An aspartate on one helix of the target, a PadR family transcriptional regulator from Virgisporangium, lies among tyrosines and leucines of the starting nanobody (VHH). The site extends from there across neighbouring helix surface to a strand and its adjoining loop. All structures and binding effects described here are computed predictions rather than measurements.

Target sequence: MQCVDATQLLKGVLDLAVLAALRHDDGYGYDILRRLRTAGLEDVGDASVYGTLRRLFQAGYLTTYVVPSDEGPHRKYYALNAAGRVHLDRSSKVWRGFVSTMDQLLDERGITA

Starting binder sequence: QVQLVESGGGLVQAGGSLRLSCAASGFLDDDYAIGWYRQAPGKEREFVAAIFWDGSNPYYADSVKGRFTISRDNAKNTVYLQMNSLKPEDTAVYYCAVGLGAVSDRESDYLYWGQGTQVTVSS

Folding the sequences together gives this model.
Amino acid sequence: MQCVDATQLLKGVLDLAVLAALRHDDGYGYDILRRLRTAGLEDVGDASVYGTLRRLFQAGYLTTYVVPSDEGPHRKYYALNAAGRVHLDRSSKVWRGFVSTMDQLLDERGITA
Amino acid sequence: QVQLVESGGGLVQAGGSLRLSCAASGFLDDDYAIGWYRQAPGKEREFVAAIFWDGSNPYYADSVKGRFTISRDNAKNTVYLQMNSLKPEDTAVYYCAVGLGAVSDRESDYLYWGQGTQVTVSS
């Protein structure tokens, strides 16, 4: 018997996951990857996160900025803009509806006593 | 799929020079960063230098600033570490690493690491 790989389930919703990871704090690419993995998406890869960030940026949902320091590291941060927050809110509602439908379909009703 | 291939290590006398190479065999987007780290026996791995894949924002540890230069060769998909004025304290295994979104001095920001190449500086 083969374990279910959560990565296959995620392929349909990675945009929403990345938007959600940026909801409260801006982040650079690895930071966002770490947030997703810490939240339980342990198999998500760097290429998928980068491709999603690029797609969301090109779609107008994100802004970017670099945080230089005099002799510190340089990080390219992503942040939700106003359109991105609206998209997150609307996509979250669609997701919750989808979850409700799937829960109904997976309910066996025949749970024996 | 990207592979990193390190080369250029060896034995050199103090005051000499070496150039290390970190070659990518696949495609990296410009937001990836390449870092060099080193580890002497019994010591923790320490940051040396890093640069974005597009050649921007080179950044150096204080201990090597002015002696080492990190650069990128567009034609060969390679990042170099030119090491001049080498000291015995520079003796270590040097590692190339790739990270996403940052030129960083934190080891934990790097996803994949090379096998390492030995640099030995004799007095």

Numbering is sequential along each chain and follows no antibody scheme. The aspartate, target D46, meets the binder's CDR1 and CDR3 loops. CDR3 also pairs its backbone with target Y30, H74 and K76, while CDR2 covers the target loop around P73. Each round edits the working design, the best binder so far.

Round 1 changes L to H at position 100 and S to W at position 108, both in CDR3. L100 rests against target G29, D46 and Y50 and shares a backbone hydrogen bond with target Y30, which S108 only grazes. Owing to these edits, the modelled complex weakens sharply. No reliable binding pose emerges, perhaps because a polar histidine suits the leucine's niche poorly or because tryptophan crowds target Y30. Neither edit is kept.

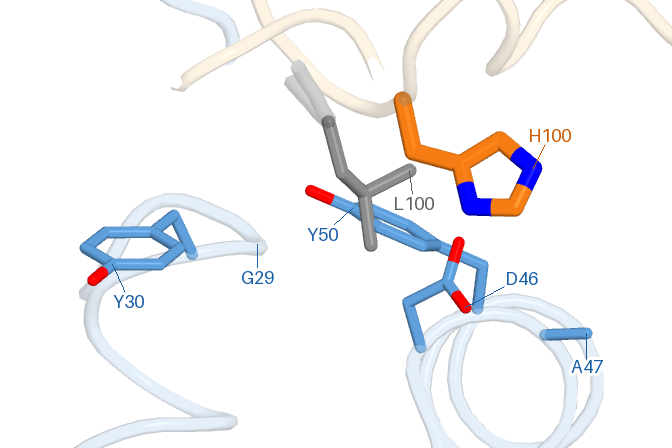
L to H at position 100, with the old side chain gray, the new one orange and target residues, including Y30, D46 and Y50, blue. These views use one predicted model apiece and draw its polar contacts as dashes; a bond that most other predictions lack is treated as absent in the text.

Round 2 changes D to P at position 105 and R to G at position 106 in CDR3. D105 brushes target P73, and R106 lies near the similarly charged target R75. Once these edits are introduced, the nanobody becomes a tighter binder in the prediction. P105 settles against target P73, and G106 makes no lasting contact. Relief of charge repulsion is a plausible reason, although the proline may contribute. Both edits enter the working design.

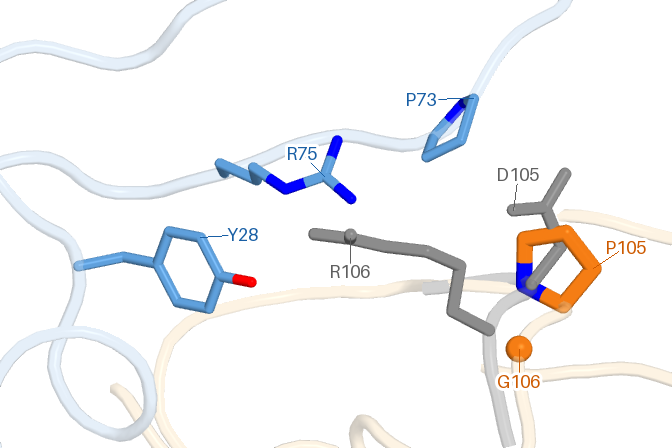
D to P at position 105 and R to G at position 106, near target Y28, P73 and R75.

Round 3 changes D to L at position 31 in CDR1 and G to E at position 101 in CDR3. D31 touches target Y50, forms a salt bridge with target K76 and hydrogen-bonds to target Y78, while G101 pairs with the K76 backbone. Compared with the working design, the edits produce far looser predicted binding and are dropped. The binder has no dependable placement. Leucine cannot reproduce the aspartate's polar bonds, and glutamate may not fit where the backbones meet.

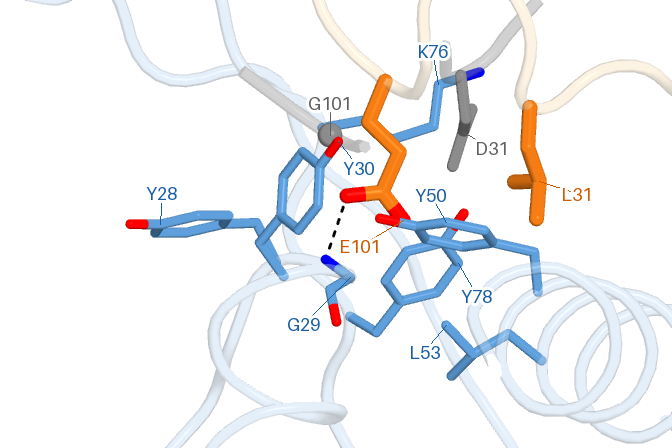
D to L at position 31 and G to E at position 101, near target Y50, K76 and Y78.

Round 4 changes Y to N at position 59 in CDR2 and S to G at position 104 in CDR3. Y59 lies against target E71 and G72, and S104 skims target P73 and R75. Owing to this pair, the complex is predicted to weaken greatly. Its geometry is uncertain, but asparagine may cover the target loop less well, and glycine may loosen CDR3. The working design stands.

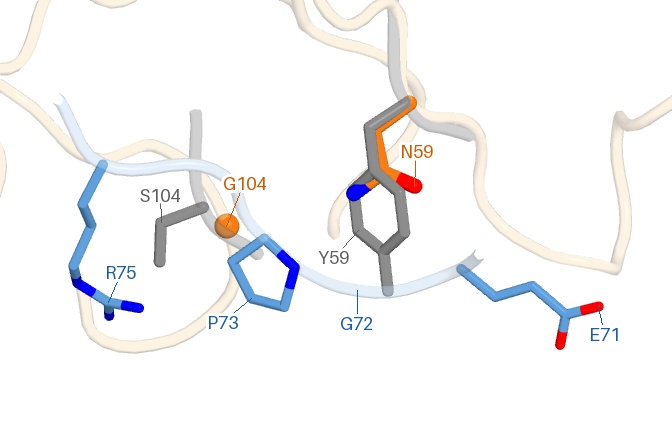
Y to N at position 59 and S to G at position 104, overlaid on the earlier pose near target E71, G72, P73 and R75.

Round 5 changes F to D at position 52 in CDR2 and Y to W at position 110 in CDR3. F52 contacts target H74 and K76, whereas Y110 hardly reaches target Y30. Once the edits are introduced, the nanobody is expected to bind much more weakly, and both are discarded. No trustworthy pose remains, possibly because aspartate removes aromatic packing or because the larger tryptophan disturbs CDR3.

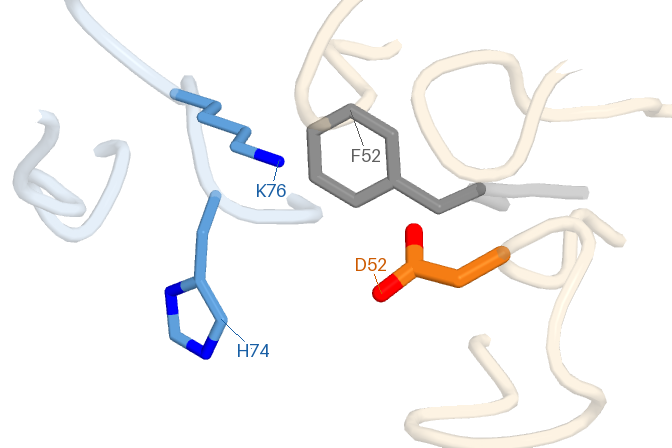
F to D at position 52, beside target H74 and K76.

Round 6 changes P to D at position 105 and D to E at position 109 in CDR3. P105 rests on target P73, and D109 hydrogen-bonds to target Y28 and forms salt bridges with target R34 and R75. Compared with the working design, the edits produce tighter predicted binding, and both are carried forward. D105 again only brushes P73. E109 loses the R34 bridge but keeps the other bonds and adds packing against target Y28 and Y30. Elsewhere, binder V103 now leans on target H74, and binder S108 gains a backbone hydrogen bond to Y30. The longer acid may seat CDR3 better, and the proline appears dispensable.

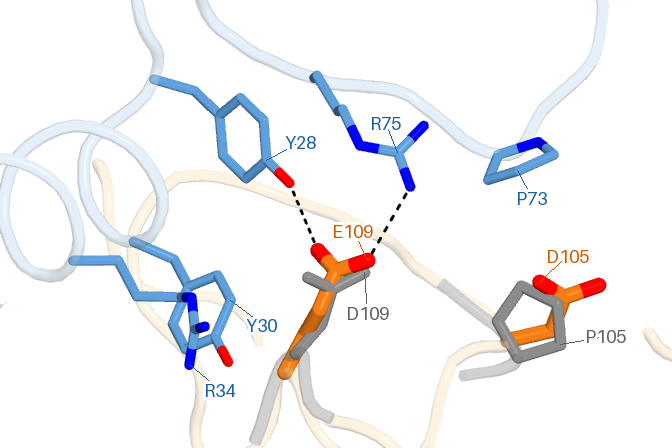
P to D at position 105 and D to E at position 109, near target Y28, Y30, P73 and R75.

Round 7 changes L to V at position 100 and E to D at position 109. L100 sits among target G29, D46 and Y50, and E109 engages target Y28, Y30 and R75. Owing to these shorter side chains, the computed complex weakens severely, and they are rejected. No clear pose forms. Earlier designs accommodate D109, so suspicion falls on the reduced reach of valine, though its effect is not isolated.

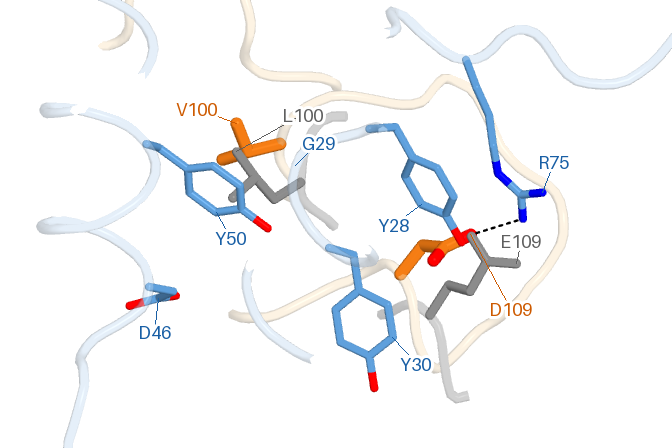
L to V at position 100 and E to D at position 109, near target Y28, Y30, Y50 and R75.

Round 8 changes Y to S at position 59 and S to L at position 108. Y59 now covers target G72 and P73, and S108 has its backbone hydrogen bond to target Y30. Once both are introduced, the design becomes a far weaker binder in the model, with no settled position. Serine probably leaves the target loop uncovered, and leucine may obstruct the approach to Y30. Neither is retained.

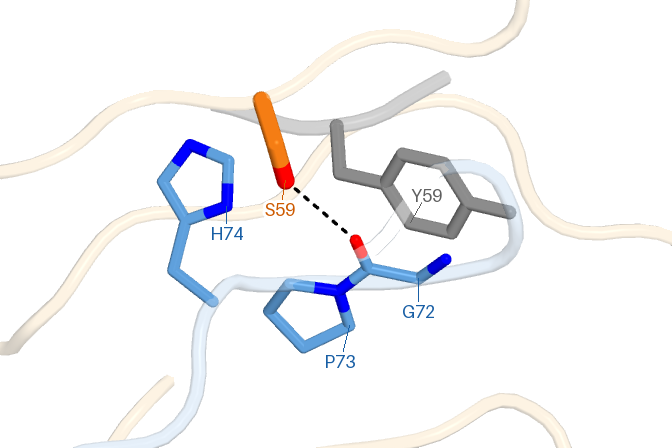
Y to S at position 59, beside target G72, P73 and H74.

Round 9 changes Y to L at position 32 in CDR1 and Y to N at position 112 in CDR3. Both tyrosines hydrogen-bond to target D46, and Y32 also touches target Y50. Relative to the working design, the edits produce much looser predicted binding and are set aside. New contacts cannot be assigned, but leucine has no hydroxyl to offer D46, and asparagine is probably too short to reach it.

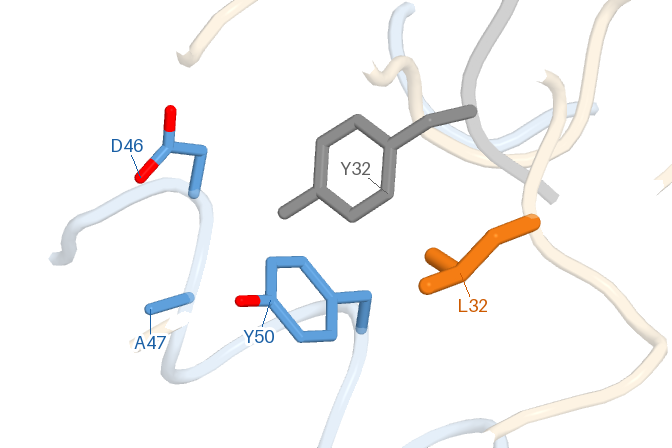
Y to L at position 32, beside target D46, A47 and Y50.

Round 10 changes L to F at position 100 and L to P at position 111 in CDR3. L100 contacts target G29, D46 and Y50, and L111 contacts target Y30 and D46. Owing to these edits, the modelled complex weakens greatly and lacks a reliable pose. Phenylalanine may overfill the niche, and proline may distort the loop while removing leucine's packing. Both leucines stay.

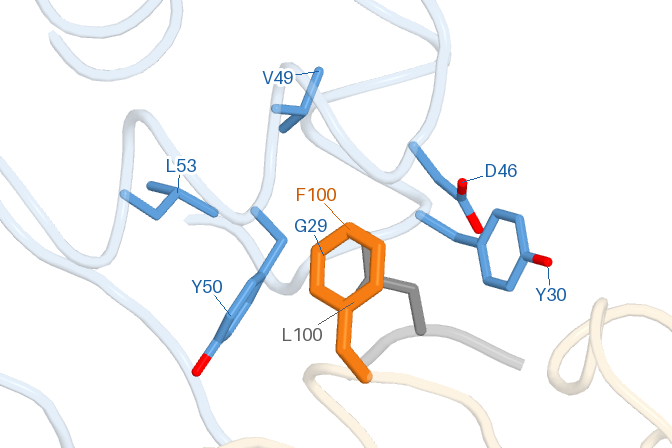
L to F at position 100, among target G29, Y30, D46 and Y50.

Round 11 changes D to R at position 29 in CDR1 and L to P at position 111. D29 lies against target Y50, and L111 against target Y30 and D46. Once the pair is introduced, predicted binding becomes far weaker, with no definite placement. Proline at 111 recurs from round 10 and is a reasonable suspect, although the charge reversal could also be costly. The working design is unchanged.

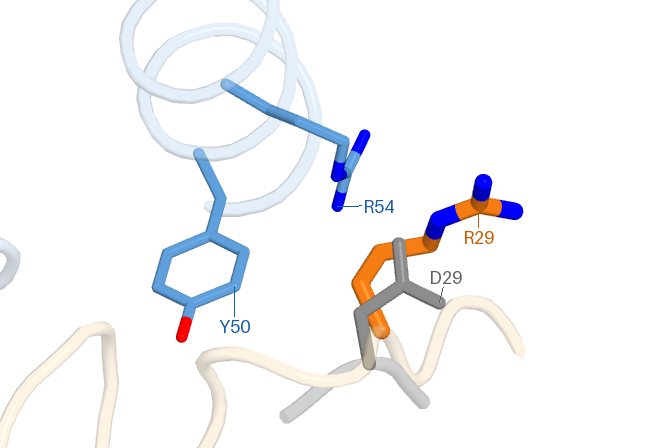
D to R at position 29, near target Y50 and R54.

Round 12 changes D to P at position 29 and N to L at position 57 in CDR2. D29 touches target Y50, and N57 touches target H74. Compared with the working design, the edits produce tighter predicted binding, and both are adopted. Each new residue keeps the same partner, while binder D31 loses packing against target Y78, so the contacts do not explain the gain. Proline may stiffen CDR1, or leucine may better suit the face of the histidine ring.

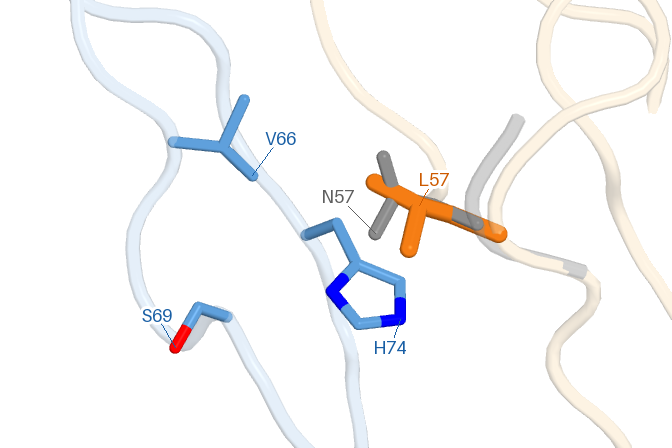
N to L at position 57, near target V66, S69 and H74.

Round 13 changes Y to W at position 59 and S to Q at position 104. Y59 lies over target G72 and P73, and S104 lightly meets target P73 and R75. Owing to these larger residues, the complex is expected to weaken sharply, and neither is kept. The pose is unresolved, and either side chain may be too bulky beside the target loop.

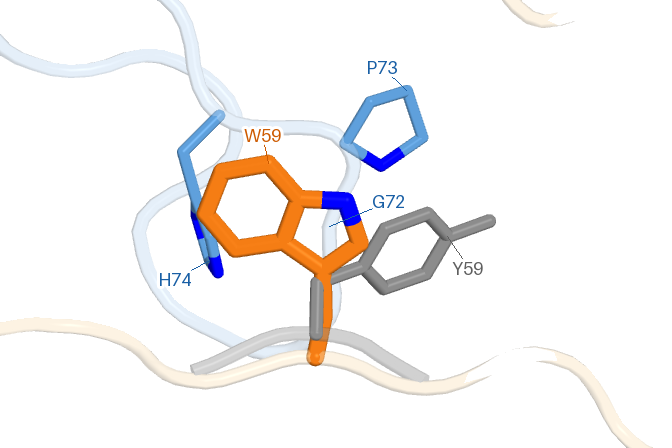
Y to W at position 59 and S to Q at position 104, overlaid on the earlier pose near target G72, P73 and H74.

Round 14 changes Y to F at position 32 and V to R at position 103 in CDR3. Y32 bonds to target D46 and touches target Y50, while V103 holds target H74 through packing and a backbone hydrogen bond. Once these edits are introduced, the nanobody becomes a much weaker predicted binder. It adopts a different pose, with F32 against target Y30 and R103 against target Y28 and the like-charged R75. The lost hydroxyl, the repulsion or both may be responsible. The edits are discarded.

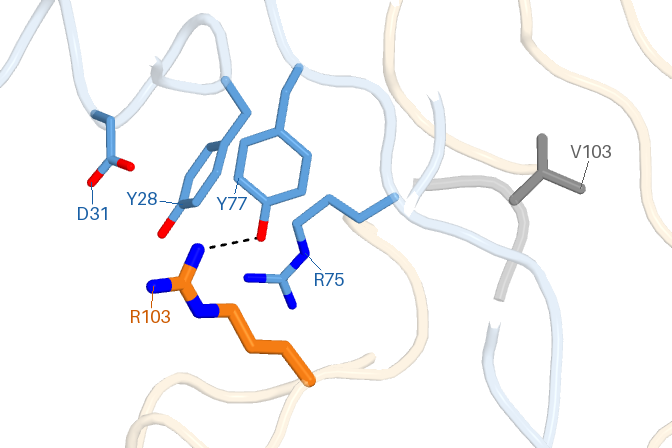
V to R at position 103, with the old binder overlaid on the new pose near target Y28 and R75.

Round 15 changes Y to F at position 32 and L to V at position 100. Both original residues contact target D46 and Y50. Against the working design, the edits produce far looser computed binding and are not adopted. No credible pose results. Although both substitutions are conservative, this patch seems sensitive to a missing hydroxyl, a shorter side chain or the two together.

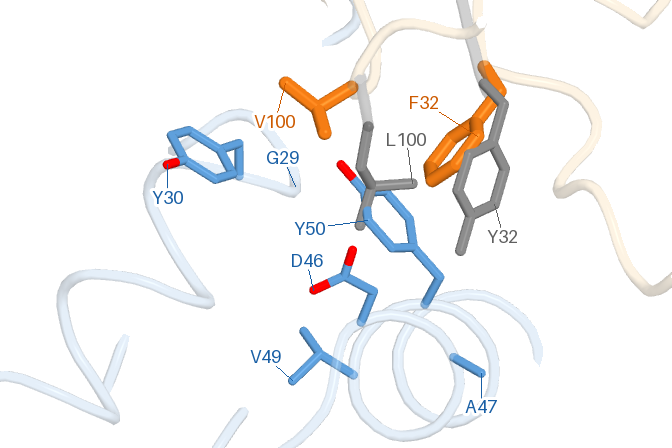
Y to F at position 32 and L to V at position 100, near target Y30, D46 and Y50.

Round 16 changes D to W at position 31 and F to E at position 52. D31 engages target Y50, K76 and Y78, and F52 rests against target H74. Owing to these edits, the predicted complex weakens severely, leaving the binder's position undefined. Loss of the salt bridge to K76 or of aromatic contact with H74 could account for this. Neither edit is carried forward.

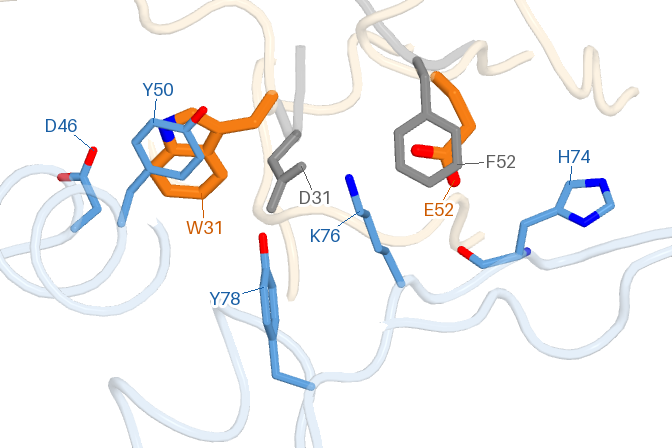
D to W at position 31 and F to E at position 52, overlaid on the earlier pose near target Y50, H74, K76 and Y78.

The best design overall comes from round 12 and differs from the start by P29, L57, G106 and E109. It is predicted to bind far better than the starting nanobody, with moderate confidence in the modelled interface.

Final binder sequence: QVQLVESGGGLVQAGGSLRLSCAASGFLPDDYAIGWYRQAPGKEREFVAAIFWDGSLPYYADSVKGRFTISRDNAKNTVYLQMNSLKPEDTAVYYCAVGLGAVSDGESEYLYWGQGTQVTVSS

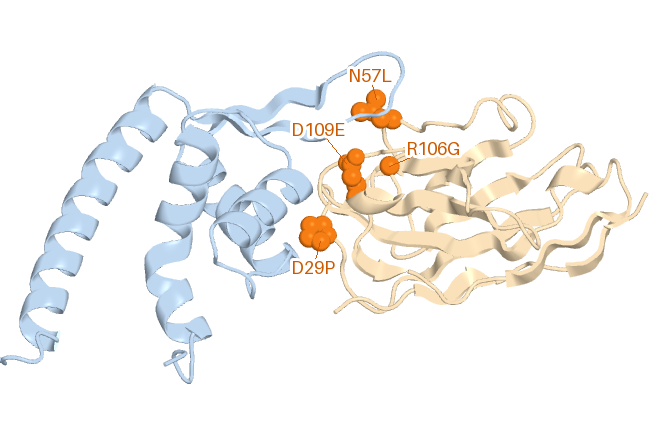
The final complex, with the target pale blue, the binder pale orange and side chains that differ from the start as orange spheres.

The predictions favor a binder that surrounds target D46 with tyrosine hydroxyls at positions 32 and 112 and leucines at 100 and 111. Binder L100, G101 and V103 supply backbone pairing with target Y30, K76 and H74, respectively. The target's basic residues call for acids: aspartate at 31 for K76, and glutamate at 109 for R75, with an uncharged glycine at 106. The target loop from G72 to H74 suits aromatic or nonpolar partners at 52, 57 and 59, and proline at 29 fits beside target Y50.

The predictions disfavor positive charge near target R75, acids at 52 or 101, bulk at 108, proline at 111, and loss of the polar groups at 31, 32 and 112. Both smaller and larger replacements for binder Y59 and L100 accompany much weaker predicted binding. Because the edits come in pairs, each of these single-position preferences remains an inference.